# Weighing substitutions in a minibinder for an Abi-like protein

The target is an Abi-like protein from Streptomyces.

Target sequence: MRRYVWNIEVSAALFGPLHILEVIMRNAMHQRLQVLFGRVDWWSDPAVDLHHPARRMALSAIEQVVKDKPRHAPADVVPALTFGFWVSLLGRGNDYETRLWRPALHRAFPGFRGKRTALHSELQYLRKLRNRIMHHEPIHHRHLAADHATLLRAIGYVSAETADCVRRFDRVPQVLAKKGAVERGEIPPSF

Starting binder: HKKKLTDDEADLFEHTLEDQERELEWRLLSFGQLAKGFVEQVGEEIKQGKSVKVLKKTVKNFLALAKAFAKSIAQTIERIEAKKQ

All structures and binding effects here are computed predictions, not experimental measurements.

## 1. Positions 26 and 61

Would W to L at position 26, with N to S at position 61, improve our starting binder? No, the prediction is a setback.

In the binder's second helix, leucine keeps tryptophan's contacts with target F15, I133 and M134, but loses S11, A12, H136 and a hydrogen bond to the I133 backbone. Serine, in the third helix, trades target C165 for a hydrogen bond to R168. Neither substitution can be blamed alone, and the start remains our working design.

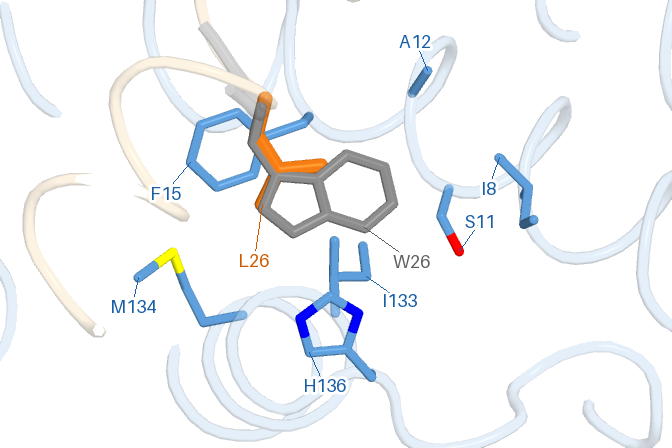
W to L at position 26, old side chain gray and new orange, with target residues including F15, I133 and M134 in blue. These views use one predicted model apiece and draw its polar contacts as dashes; only those that persist from model to model count as bonds in the text.

## 2. Position 1

How does H to Q at position 1 fare against the working design? About equally, by prediction.

Neither residue makes lasting contact with the target from this loop, so we keep histidine.

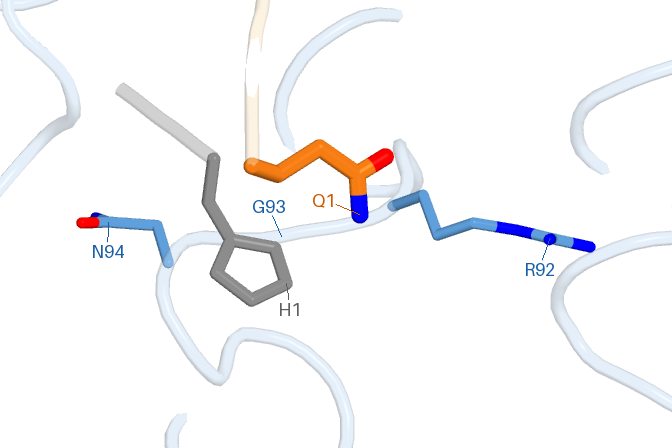
H to Q at position 1, with target R92, G93 and N94.

## 3. Position 68

Does A to I at position 68 strengthen or weaken the complex? It greatly strengthens the predicted complex.

Alanine, in the third helix, only grazes target V23, whereas isoleucine rests against it. The larger, branched side chain probably fills space beside this hydrophobic residue. Nearby, binder L65 also gains contact with target V166. We carry I68 forward.

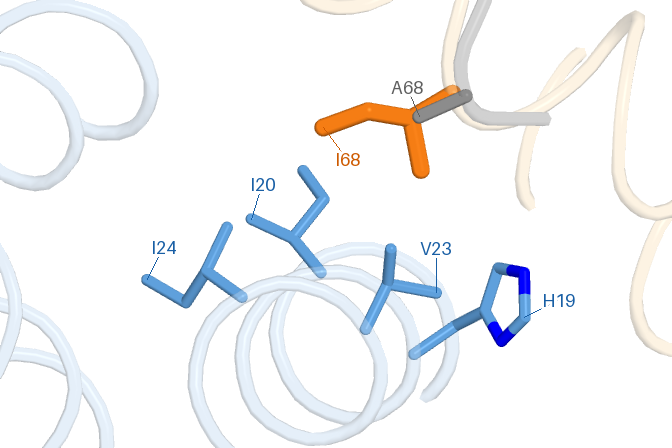
A to I at position 68, with target H19, I20, V23 and I24.

## 4. Position 61

Would N to L at position 61 improve the new working design? No, it is a lateral move in the model.

Leucine retains asparagine's contacts with target C165 and F169 and adds R168. Extra hydrophobic surface apparently earns little here, so asparagine stays.

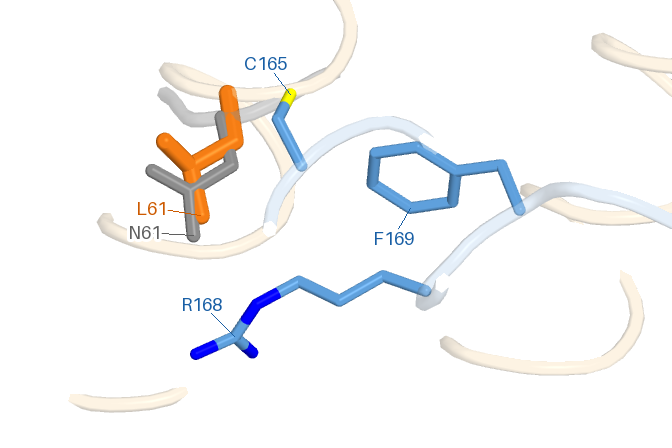
N to L at position 61, with target C165, R168 and F169.

## 5. Positions 12 and 25

How does a variant with L to Q at position 12 and E to T at position 25 compare? Its predicted binding is about the same.

In the first helix, leucine lies against target M57, while glutamine meets T82 instead. Threonine gives up glutamate's faint touch on target H136. Neither original contact seems decisive, and we adopt neither substitution.

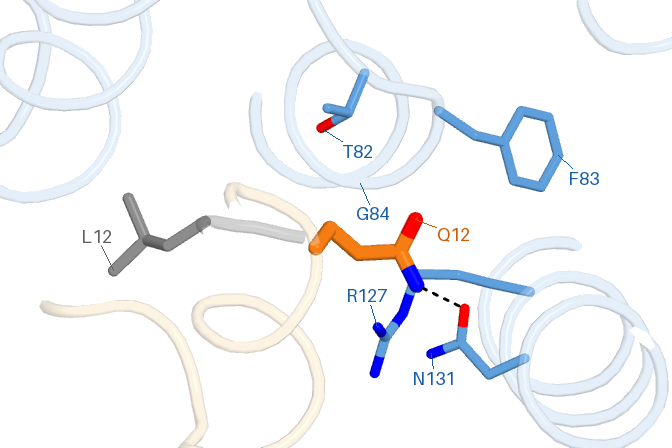
L to Q at position 12, the old binder overlaid on the new pose, with target T82, G84 and R127.

## 6. Positions 27 and 58

Do R to I at position 27 and T to Q at position 58 tighten or loosen binding? Neither, the model suggests.

Isoleucine preserves the second helix's contact with target H19 and removes a positive charge near target R130. Glutamine, like threonine, leans on target F169. Any relief from repulsion brings no net gain, so the working design stands.

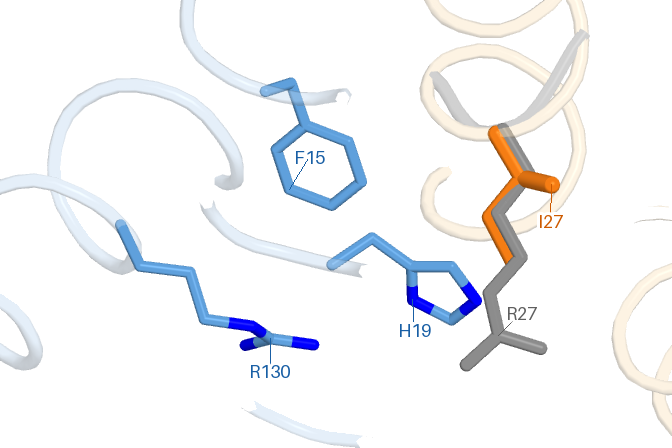
R to I at position 27, with target F15, H19 and R130.

## 7. Positions 22 and 65

Would we gain from R to L at position 22 together with L to F at position 65? No, the computed result is level.

Leucine at 22 still touches target M134 but cannot make arginine's hydrogen bonds to that residue's backbone and to H135. Phenylalanine at 65 keeps target I20, C165, V166 and F169 and adds T162. The effects may cancel or may both be small; we keep neither.

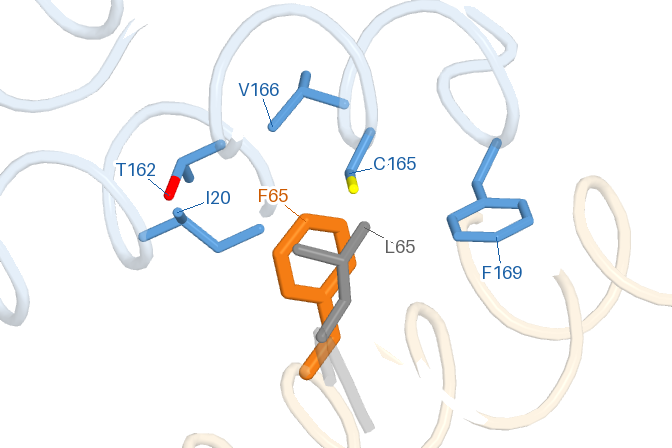
L to F at position 65, with target I20, T162, C165, V166 and F169.

## 8. Positions 26 and 40

How does the binder fare with W to I at position 26 and E to T at position 40? It is predicted to fare worse.

Isoleucine loses target S11, H136 and the hydrogen bond to I133. Short, neutral threonine loses glutamate's salt bridge to target R171 and hydrogen bond to Q174. Those polar links may matter, though the pair cannot separate the causes. We set both aside.

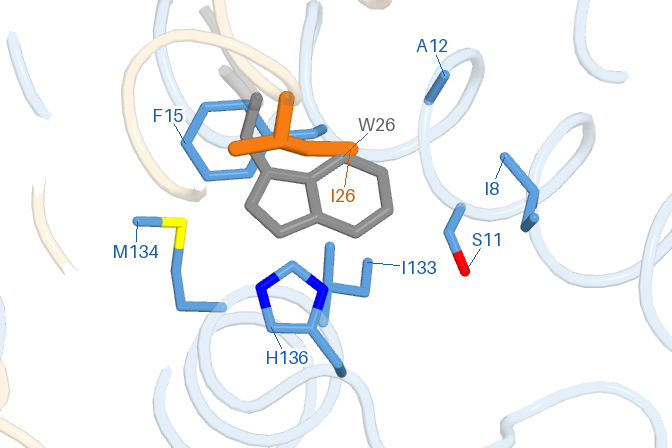
W to I at position 26, with target A12, F15, I133 and M134.

## 9. Positions 15 and 58

Do H to L at position 15 and T to Y at position 58 strengthen or weaken the modelled complex? They do neither.

Histidine, in the first helix, sits against target A61, Q64 and A80, while leucine merely brushes T82. The larger tyrosine reaches target R168 as well as F169. One may offset the other, and neither is retained.

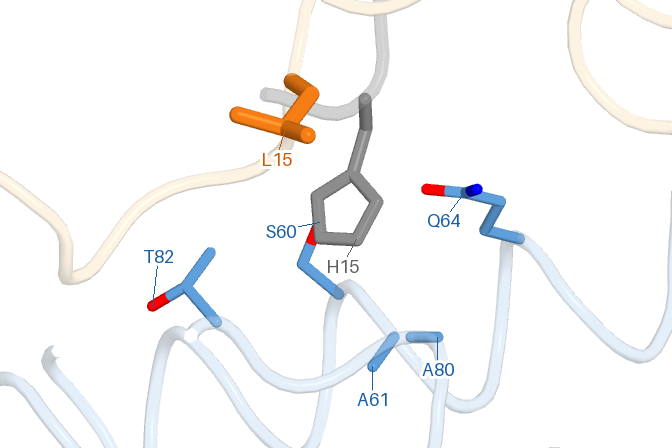
H to L at position 15, with target A61, Q64, A80 and T82.

## 10. Positions 11 and 78

Would D to Y at position 11, with E to D at position 78, be an improvement? No, the prediction is a sideways step.

Tyrosine replaces a salt bridge to target R127 with close contact along G84, S88 and R127. At 78, the shorter aspartate loses a salt bridge to target K69. The ring's added surface may compensate, but the working design is unchanged.

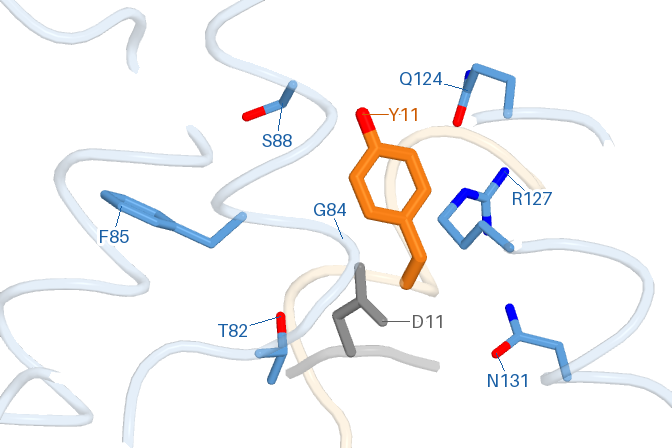
D to Y at position 11, with target T82, G84, S88 and R127.

## 11. Position 26

How does W to A at position 26 compare on its own? About equally, the calculation says.

Alanine keeps only target F15 and M134, surrendering the ring's wider reach and its hydrogen bond. The contacts do not explain this tolerance. It hints that the earlier setbacks owe something to the substitutions at binder positions 61 and 40, although alanine need not behave like leucine or isoleucine. Tryptophan stays.

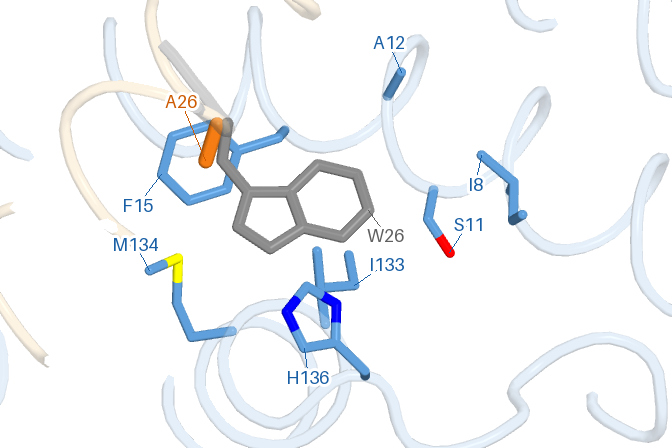
W to A at position 26, with target F15, I133, M134 and H136.

## 12. Position 38

Does F to R at position 38 strengthen or weaken the complex? It sharply weakens predicted binding.

Both side chains reach from the second helix to target F169, so the likely difference is chemical. Phenylalanine offers that ring a nonpolar partner, while arginine brings a charge that is costly to shield from water. We keep phenylalanine.

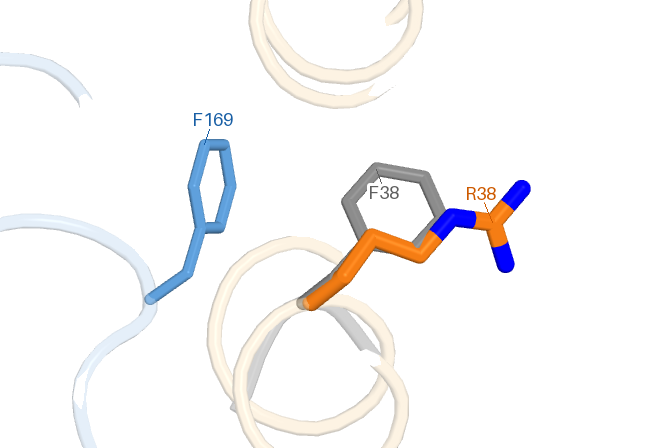
F to R at position 38, with target F169.

## 13. Positions 23 and 30

Would E to K at position 23, with S to G at position 30, improve the working design? Yes, an improvement is predicted.

Both lie in the second helix. Lysine stays against target M134 but forfeits glutamate's salt bridge to R130. Glycine leaves target F15 and only skims A12 and G16. These local losses do not explain the gain. A shift in fit might, since binder D7 now engages target Q124, R127 and K128. Both substitutions go forward, sharing the credit.

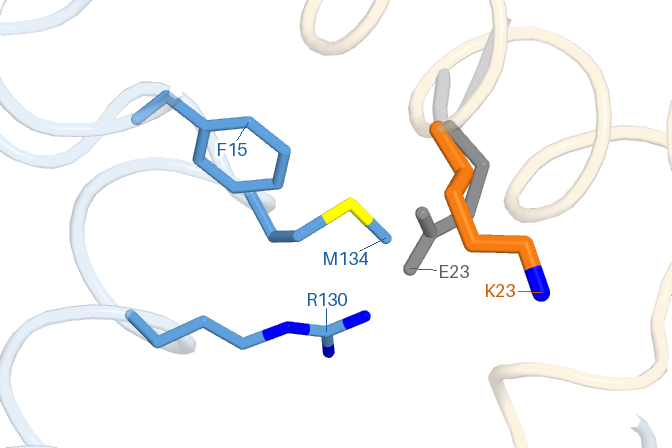
E to K at position 23, with target F15, R130 and M134.

## 14. Positions 11 and 27

How do D to Y at position 11 and R to L at position 27 fare on this background? About equally, in the model.

Tyrosine loses the salt bridge to target R127 and makes only glancing contacts. Leucine settles against target F15 and H19, giving up arginine's hydrogen bond to H19 and salt bridge to E22 but escaping like charges at target R26 and R130. The trade may balance out, and we take neither.

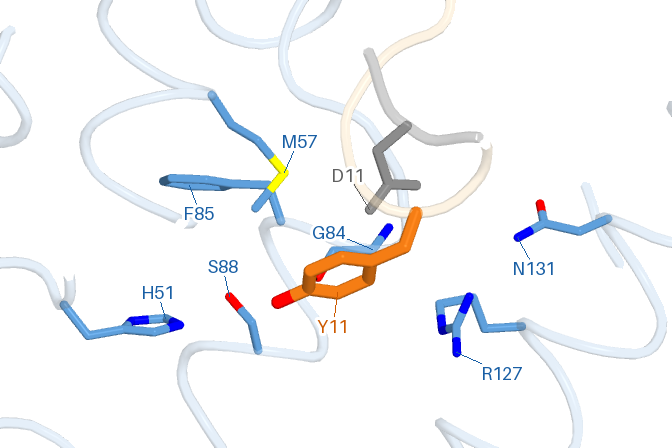
D to Y at position 11, with target M57, R127 and N131.

## 15. Positions 26 and 33

Do W to L at position 26 and Q to H at position 33 tighten or loosen the complex? They are expected to do neither.

Leucine again covers less of the target than tryptophan. Histidine keeps glutamine's contacts with target A12 and A13 and its hydrogen bond to R171, adding E9 and F191. This fits a tolerant position 26, and the working design holds.

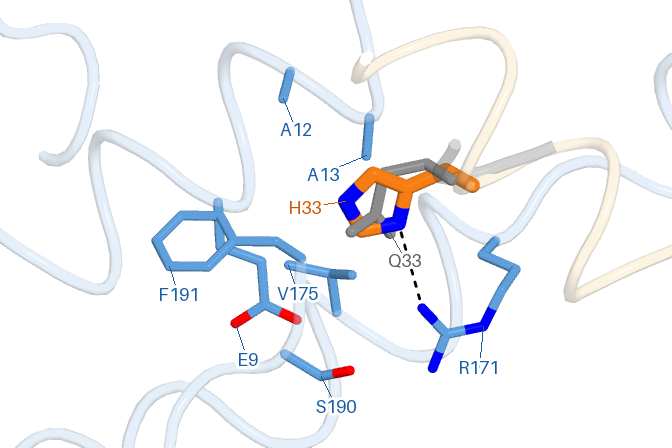
Q to H at position 33, with target E9, A12, A13, R171 and F191.

## 16. Positions 27 and 34

Would R to L at position 27, with L to M at position 34, give a better binder? No, predicted binding is much the same.

Leucine again exchanges arginine's polar interactions for contact with target F15. Flexible methionine keeps target G16 and F169 and extends to I20 and V166, plausibly suiting this hydrophobic surface as leucine does. Neither is adopted.

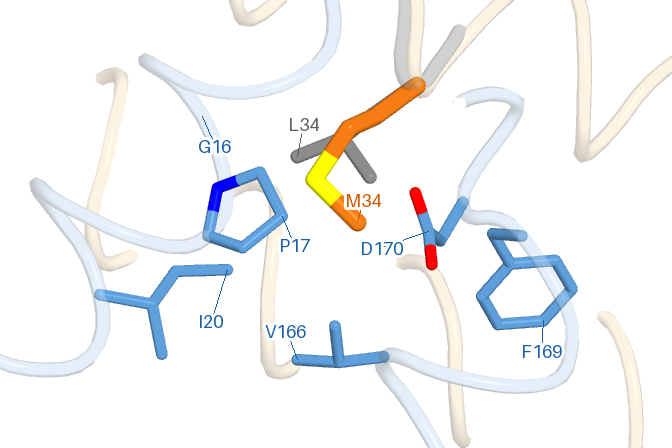
L to M at position 34, with target G16, I20, V166 and F169.

## What does this target want?

The best design carries A to I at position 68, E to K at position 23 and S to G at position 30. It is predicted to bind far better than the start, with a confidently modelled interface.

Final binder: HKKKLTDDEADLFEHTLEDQERKLEWRLLGFGQLAKGFVEQVGEEIKQGKSVKVLKKTVKNFLALAKIFAKSIAQTIERIEAKKQ

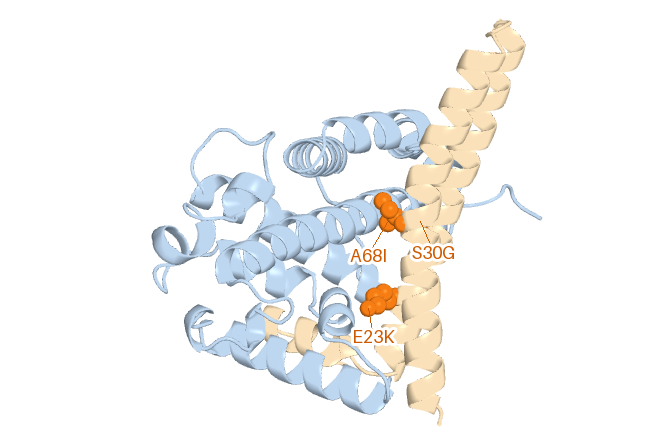
The final complex, target pale blue and binder pale orange, with side chains that differ from the start as orange spheres.

The predictions favor a hydrophobic face across the binder's second and third helices. The clearest evidence supports isoleucine at 68 against target V23 and phenylalanine at 38 against target F169. Binder L34, F62, L65 and F69 complete that face.

Around it, they favor binder K23 and G30 as a pair and, more tentatively, an acidic residue at 40 facing target R171. Binder position 26 accepts alanine despite tryptophan's broad footprint, and extra contacts at 58, 61 or 65 bring no clear gain in the variants tried. Above all, the predictions argue against arginine at 38, where a nonpolar ring appears to suit the target best.